# Reading an interface: a helical minibinder against an archaeal DjlA-domain protein

Our target is an archaeal co-chaperone DjlA N-terminal domain-containing protein, possibly one domain of it: MLPDTLMDMQPEECIAYAEIMAAVATCDGKFTQEEMSAYEARTSSLLVQPYVRERLQGMMDETIDLDSYLKTLSSHGLKLVLRDAILMAACDGRYVDEELKIIGRIASAAGVDEGTLNQLYNWVLEGWAWHHRGHQMLGLEHAQISTQ

Our starting design is a minibinder of 84 residues: SSAETLQFLIDVTKEVLDQLKNNRFSMEELHEFEKLLFVLLILFLRKLEKAKDISEEEKEEYNAEFMTTLMEAMQAIQEGRRNN

A model of the two together, with the target as the first chain:
């Protein structure tokens, strides 16, 4: 993910990579309640204080110009972004419509057709299923699907 | 000020890293941390580029500290996933 991807990118591409990944992470330009609820349930830390949450949300006030950043990336960079975006979006075994729209735009820019894109979606889901099966063999069950 | 905002983003990122090092999280929780780290990255880079009240040397120092912390946090997420 981020550490190995940034090693394979030119410095000028790193900003575009970060902007595109944030567009996927926020999918509609806002930090969801579900994302904040996970932090609030597990931590009694700086992250759950109302002033921190409000400040981060307020700083996230600019619309991401996805098309401009997609044009900055090389073919190699676009494929790395596509891979990482699919991996990030598939963590709960489901995709939301807004994520699929953004991933579709990345795939189009990378020259990846719908058939290959569907294979990539299935590749991620198979990885989660593979990981889950391994845990079941040893009785290490968790109530989630994961990626590597 | 720019310095205050950059330090705030660094401090939040360090708190994320501290939580990841000191607690076990589910795959879903680790994913939410990953999303937060990308948000912190974009906010930091945007602020670093727009900052006019700090020197280029100061920007480099803030960037080095932030990126080191961010990369450690991302590696802690990957380690957490392998342990689930």
């Amino acid at each position: 993910m981020l550490p190995d991807t940034l090693m394979d990118m030119q410095p000028e591409e790193c900003i575009a990579y970060a902007e595109i990944m944030a567009a996927v992470a926020t999918c509609d330009g806002k930090f969801t309640q579900e994302e904040m609820s996970a932090y609030e349930a597990r931590t009694s830390s700086l992250l759950v204080q109302p002033y921190v949450r409000e400040r981060l949300q307020g700083m996230m006030d600019e619309t991401i110009d996805l098309d401009s950043y997609l044009k900055t990336l090389s073919s190699h960079g676009l494929k790395l972004v596509l891979r990482d975006a699919i991996l990030m979006a598939a963590c709960d075994g489901r995709y939301v419509d807004e994520e699929l729209k953004i991933i579709g735009r990345i795939a189009s820019a990378a020259g990846v057709d719908e058939g290959t894109l569907n294979q990539l979606y299935n590749w991620v889901l198979e990885g989660w299923a593979w990981h889950h099966r391994g845990h079941q063999m040893l009785g290490l069950e968790h109530a989630q699907i994961s990626t590597q | 000020s720019s310095a205050e905002t950059l330090q705030f983003l660094i401090d939040v990122t360090k708190e994320v890293l501290d939580q990841l090092k000191n607690n076990r999280f589910s795959m879903e929780e680790l994913h939410e941390f990953e999303k937060l780290l990308f948000v912190l990255l974009i906010l930091f880079l945007r602020k670093l580029e727009k900052a006019k009240d700090i020197s280029e040397e100061e920007k480099e120092e803030y960037n080095a500290e932030f990126m080191t912390t961010l990369m450690e946090a991302m590696q802690a997420i990957q380690e957490g996933r392998r342990n689930n």

Let's look at the site, a largely hydrophobic surface made of helices and loops. The binder's second helix lies across target Met21, Ala22, Phe31, Met60 and Met88, with the acidic target residues Glu19 and Glu62 near one end. Its first helix meets target Leu46, Val52, Arg55 and Met59, and its third reaches the target's N-terminus.

Every structure and outcome here is computed, from predicted complexes judged at their interface, and none is measured. Each variant is made from the running best and compared with it.

## 1. Leu36Phe

We begin with Leu36Phe, and predicted binding is about the same. On the binder's second helix, leucine touches target Phe31, Tyr39 and Leu47, while phenylalanine touches target Leu47 and Leu56. One set of hydrophobic partners seems to stand in for another. The starting design remains the running best.

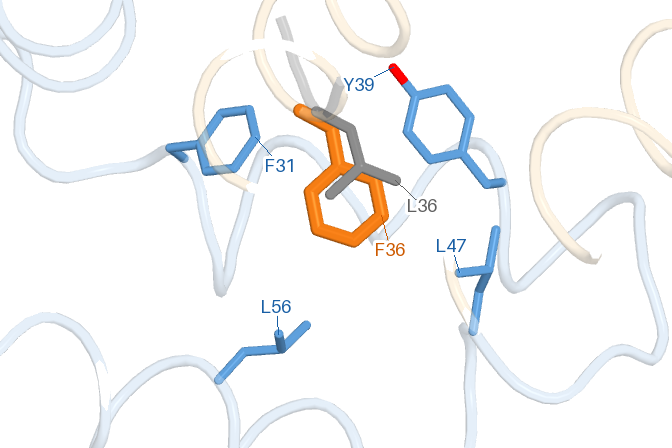
Binder edit Leu36Phe beside target Phe31, Tyr39, Leu47 and Leu56, with the old side chain gray, the new one orange and target residues blue. Dashes in these pictures mark polar contacts in a single prediction; the discussion ignores those that don't recur across predictions.

## 2. Gln75Arg

Gln75Arg gives a better predicted binder. Both side chains, on the third helix, only graze target Pro3, so the local contact doesn't explain the result. Elsewhere, binder Glu34 and Arg81 reach target Met88 and Cys91, and binder Glu32 is no longer close to the like-charged target Glu35. The benefit may therefore be indirect. We carry Arg75 forward.

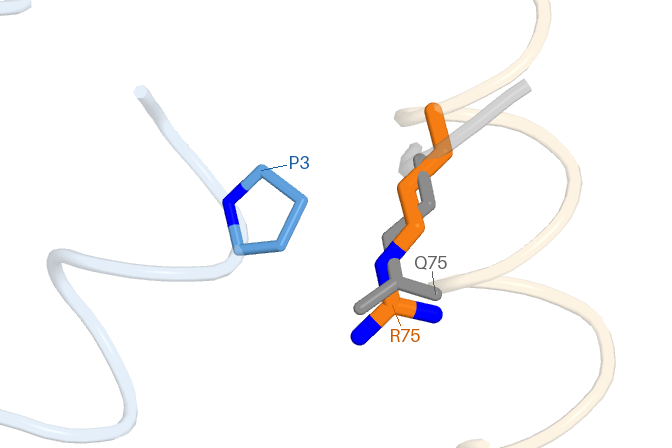
Binder edit Gln75Arg near target Pro3.

## 3. Leu40Ile

With Leu40Ile, the design is predicted to bind worse. Leucine on the second helix just brushes target Leu56, and isoleucine finds no lasting partner. Moving the branch toward the backbone may shorten the side chain's useful reach, though so faint a contact is a thin explanation. The running best stands.

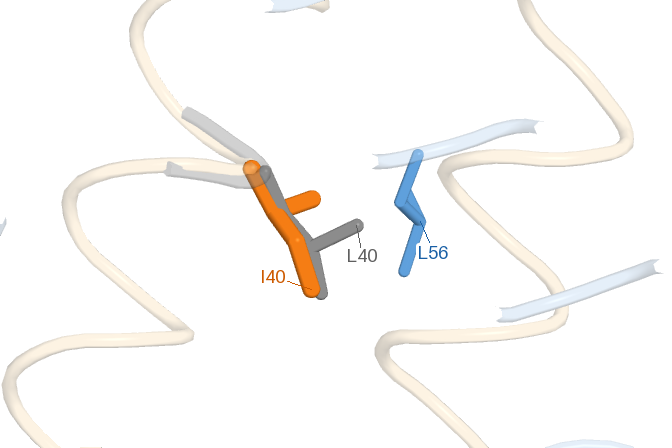
Binder edit Leu40Ile near target Leu56.

## 4. Thr5Tyr + Leu36Gln

Thr5Tyr + Leu36Gln is a far poorer predicted binder. In the running best, binder Thr5 hydrogen-bonds to target Arg55 and touches target Met59, while binder Leu36 rests against target Tyr39. The variant cannot be placed reliably, so we have no new contacts to read. A bulky ring at position 5 or a polar amide in hydrophobic surroundings could each be responsible, and we keep neither.

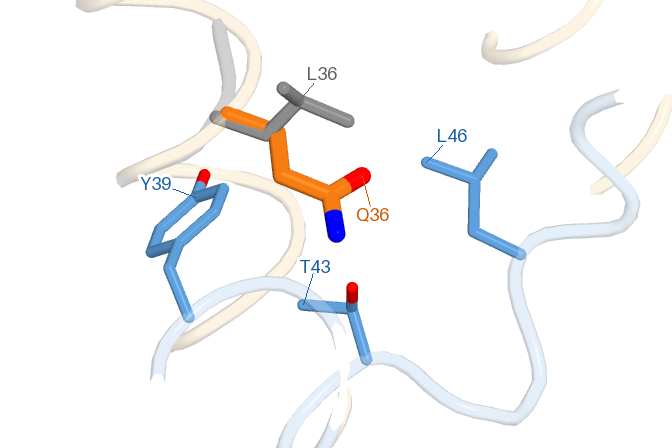
Binder edit Leu36Gln, with the variant laid onto the earlier design's pose, beside target Tyr39, Thr43 and Leu46.

## 5. Glu34Asn + Lys35Tyr

Next comes Glu34Asn + Lys35Tyr, which is predicted to bind far worse. Before these second-helix edits, binder Glu34 leans on target Met88, and binder Lys35 lies along target Ala25 and Tyr39, forming a salt bridge with target Glu99. Afterward, the binding arrangement is too uncertain to interpret. Asparagine is shorter than glutamate, and tyrosine lacks lysine's charge and flexibility, so either could matter. Both edits are dropped.

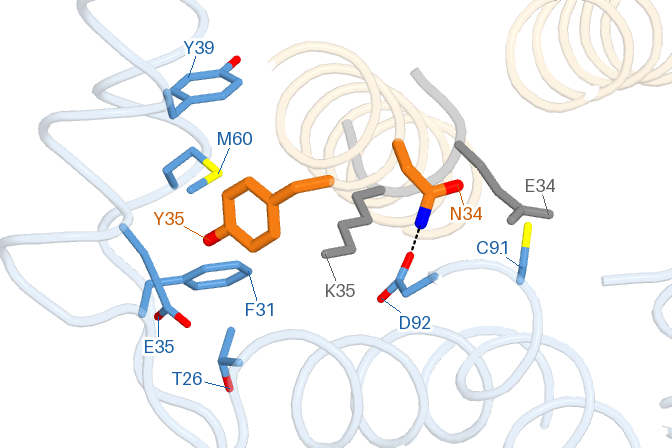
Binder edits Glu34Asn + Lys35Tyr among target residues including Phe31, Glu35, Tyr39 and Cys91.

## 6. Lys35Tyr + Leu36Phe

Lys35Tyr + Leu36Phe also makes a far poorer predicted binder. It replaces two binder residues that touch target Tyr39, and again no dependable complex emerges. Notice that Leu36Phe alone is neutral in the starting design, while Lys35Tyr is shared with the previous variant. That makes the tyrosine our main suspect, although we never see it alone. The running best is unchanged.

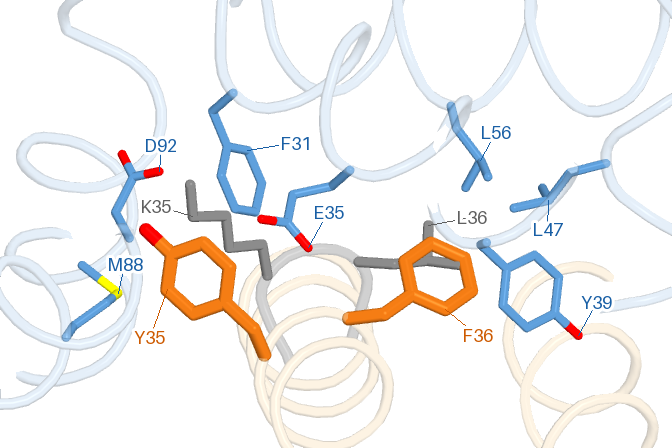
Binder edits Lys35Tyr + Leu36Phe among target residues including Phe31, Glu35, Tyr39 and Leu47.

## 7. Phe38Ile + Leu40Ile

The pair Phe38Ile + Leu40Ile is predicted to bind better. Binder Phe38, in the middle of the second helix, touches target Leu2, Tyr17, Met21 and Met88. Isoleucine gives up target Tyr17 and adds target Ala22 and Ala25, perhaps because a compact side chain can settle closer to these small residues. Binder position 40 only skims target Leu56, before and after.

Elsewhere, binder Met71 gains target Met7, and binder Thr5 loses its hydrogen bond. Since Leu40Ile alone is unfavorable, we might look to position 38, but the benefit could belong to the combination. Both edits go forward.

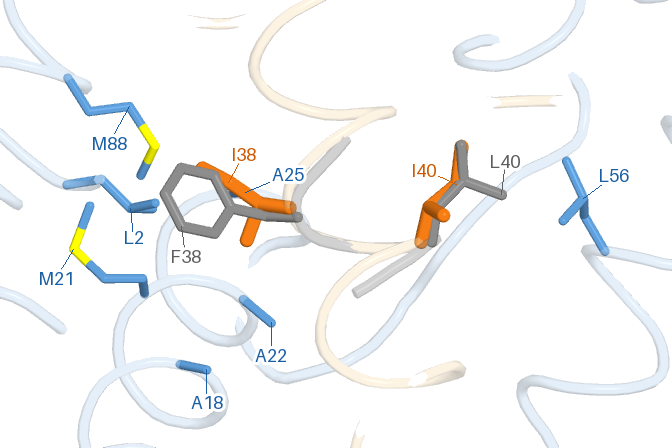
Binder edits Phe38Ile + Leu40Ile with target residues including Met21, Ala22, Ala25, Leu56 and Met88.

## 8. Ile42Ala + Arg46Lys

Ile42Ala + Arg46Lys is a better predicted binder. Both of these second-helix positions actually lose partners. Alanine keeps target Ala18 and Glu19 but no longer reaches target Ala22 or Met60. Arginine forms salt bridges with target Glu19 and Glu62, and lysine retains only the latter.

Now look at the neighbors: binder Leu36, Leu45 and Glu49 pick up target Phe31, Cys14 and Ile15, respectively. Less bulk may let the helix sit more snugly along its length. This variant becomes the running best.

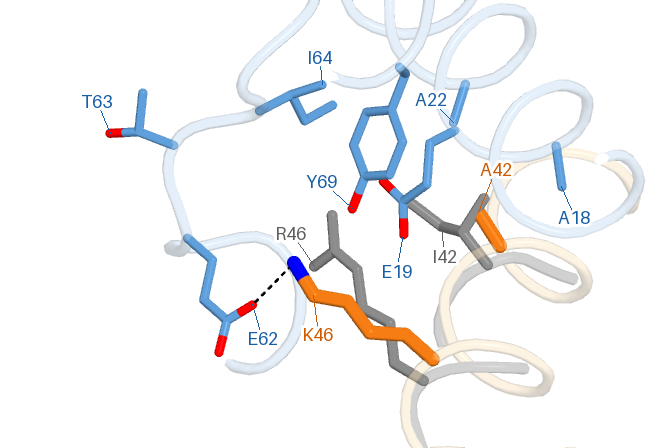
Binder edits Ile42Ala + Arg46Lys with target residues including Ala18, Glu19, Ala22 and Glu62.

## 9. Ala42Ile

Ala42Ile restores the isoleucine, and the design is predicted to bind far worse. Either side chain touches target Ala18 and Glu19, but with isoleucine, binder Leu41 and Met74 lose target Leu2 and Pro3. A branched residue facing the target helix plausibly props the surfaces apart, even though some other contacts form. This isolates position 42: with Lys46 present, alanine is strongly favored, and we keep it.

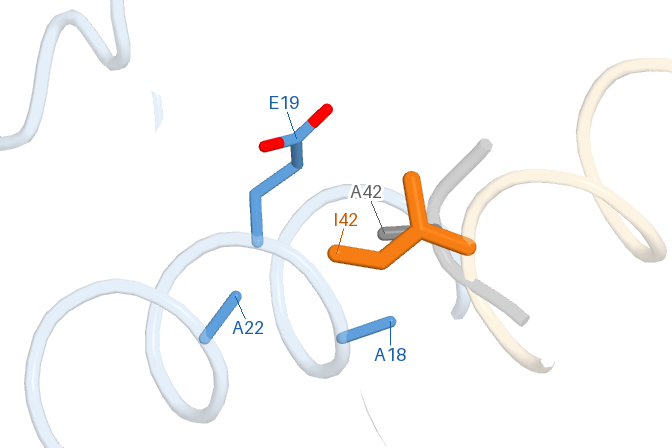
Binder edit Ala42Ile beside target Ala18, Glu19 and Ala22.

## 10. Glu15Asp + Lys50Asp

Glu15Asp + Lys50Asp leaves predicted binding essentially unchanged. On the first helix, binder Glu15 lies against target Leu46 and Leu47, whereas the shorter aspartate hydrogen-bonds to target Ser45 and the backbone of target Leu46. Binder Lys50 scarcely reaches target Glu62, and Asp50 has no steady partner. The two effects may be small or may cancel. Neither edit is kept.

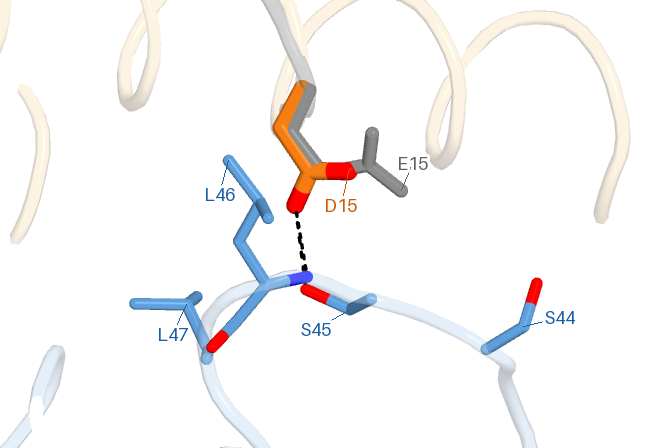
Binder edit Glu15Asp beside target Ser44, Ser45, Leu46 and Leu47.

## 11. Ile38Phe

With Ile38Phe, the design is predicted to bind about as well. Both side chains contact target Met21 and Met88, and the ring trades target Ala22 for target Leu2 and Tyr17. Flexible methionines may accommodate either hydrophobic shape. That should make us wary of crediting isoleucine alone for variant 7. The running best retains Ile38.

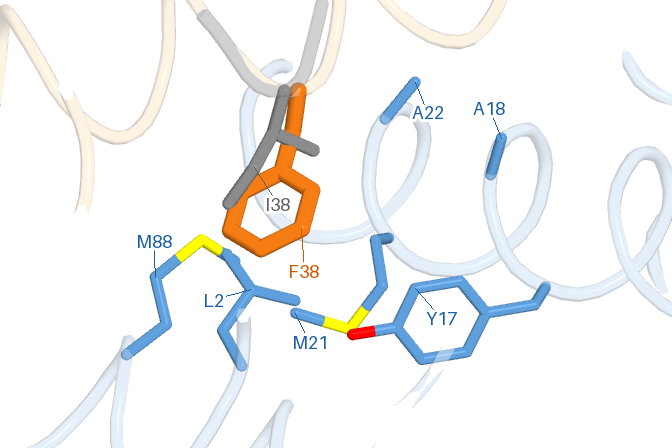
Binder edit Ile38Phe among target Leu2, Tyr17, Ala18, Met21, Ala22 and Met88.

## 12. Glu29Met

Glu29Met is a comparable predicted binder. Near the start of the second helix, glutamate touches target Tyr39, makes a backbone hydrogen bond with it and forms a salt bridge with target Arg42. Methionine preserves only the nonpolar contact with that tyrosine. The salt bridge apparently adds little, as is common where water competes for the charges. Glu29 stays.

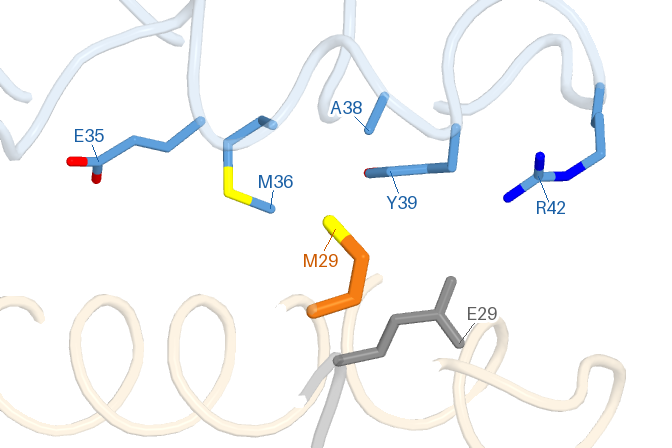
Binder edit Glu29Met near target residues including Ala38, Tyr39 and Arg42.

## 13. Leu9Tyr

Leu9Tyr yields a poorer predicted binder. Leucine on the first helix sits against target Met59, while tyrosine loses that contact and only grazes target Arg55. Binder Thr5 also loses target Met59. The larger, more polar ring seems to disturb this hydrophobic patch, and we retain Leu9.

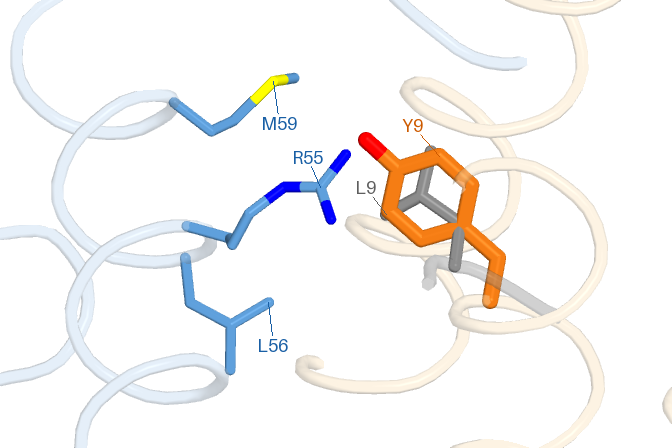
Binder edit Leu9Tyr beside target Arg55, Leu56 and Met59.

## 14. Glu29Tyr

For Glu29Tyr, predicted binding holds level. Tyrosine gives up the glutamate's interactions with target Tyr39 and Arg42 and rests on target Ala38. Acidic, flexible nonpolar and aromatic side chains all fare alike here, which suggests a permissive position. The running best stays as it is.

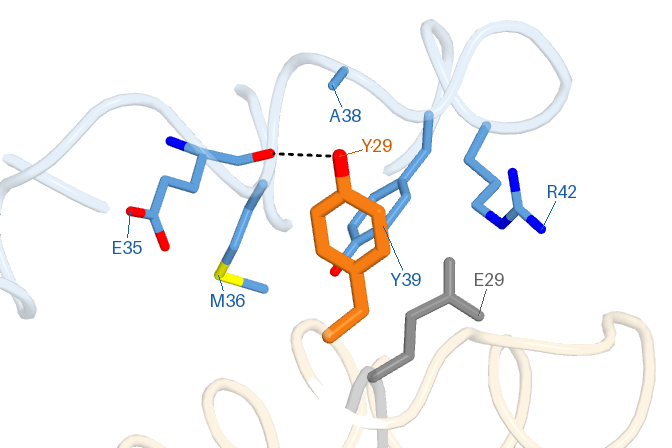
Binder edit Glu29Tyr near target residues including Ala38, Tyr39 and Arg42.

## 15. Glu15Asp

On its own, Glu15Asp is predicted to bind much like the running best. Aspartate again lets go of target Leu47 and hydrogen-bonds to target Ser45 and the backbone of target Leu46. Those bonds may only repay the cost of taking polar groups out of water. Read alongside variant 10, this suggests Lys50Asp is roughly neutral too. We keep Glu15.

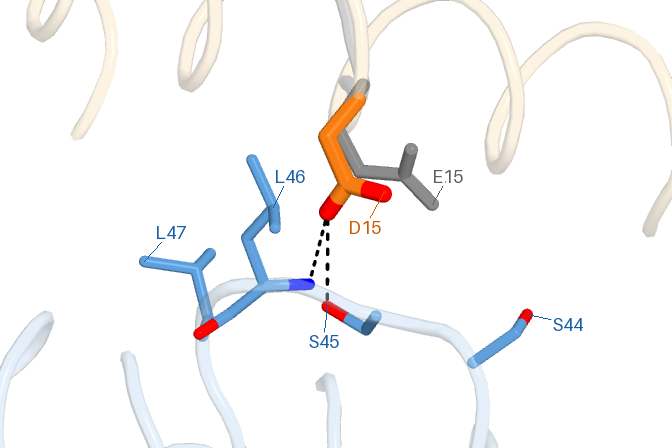
Binder edit Glu15Asp with target Ser44, Ser45, Leu46 and Leu47.

## 16. Phe33Ala

Phe33Ala produces a better predicted binder. Phenylalanine on the second helix leans against target Tyr39, whereas alanine meets target Leu47. Binder Val12, Phe25 and Leu36 gain target Val52, Leu46 and Val48, respectively, while binder Phe8 and Glu32 lose target Leu56 and Tyr39. Removing the ring may make room for the target's hydrophobic Leu46–Val48 loop to nestle against the binder. We carry Ala33 forward.

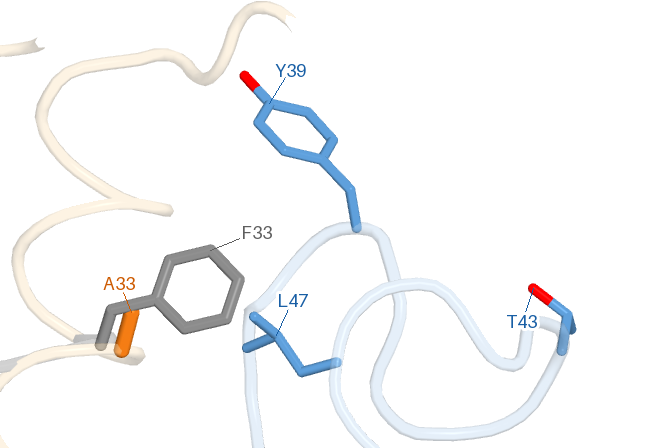
Binder edit Phe33Ala beside target Tyr39, Thr43 and Leu47.

## What this target wants from a binder

Variant 16 is the overall best, and a far better predicted binder than the start: SSAETLQFLIDVTKEVLDQLKNNRFSMEELHEAEKLLIVILALFLKKLEKAKDISEEEKEEYNAEFMTTLMEAMRAIQEGRRNN

It carries Phe33Ala + Phe38Ile + Leu40Ile + Ile42Ala + Arg46Lys + Gln75Arg, and its interface is predicted with confidence.

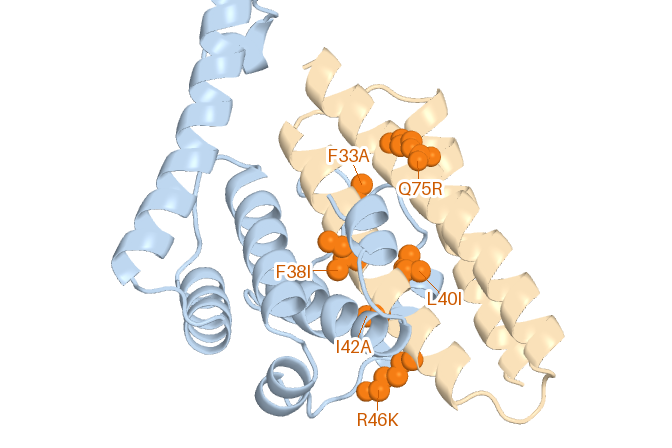
The whole final complex, with the target pale blue, the binder pale orange and the side chains that differ from the start as orange spheres.

The predictions favor a hydrophobic second helix at the center. Binder Leu36 and Val39 cover target Phe31, binder Ile38 meets target Met21 and Met88, and binder Leu41, Leu43 and Leu45 extend that surface. Positions 36 and 38 each accept an aliphatic residue or phenylalanine. On the flanks, binder Leu9 holds target Met59, and the third helix's methionines cover the target's N-terminal stretch.

Within that surface, the predictions favor alanine at binder positions 33 and 42, where less bulk appears to help the neighbors engage. They also prefer arginine to glutamine at 75, for reasons the contacts leave unclear. Binder Ile40 and Lys46 arrive in pairs and have no demonstrated benefit of their own, while positions 15, 29 and 50 tolerate the edits tried.

The predictions argue against tyrosine at binder position 9 and, on evidence from pairs only, against tyrosine in place of Lys35 and against Thr5Tyr + Leu36Gln. Their clearest single warning is isoleucine at 42: opposite target Ala18 and Glu19, they favor keeping the side chain small.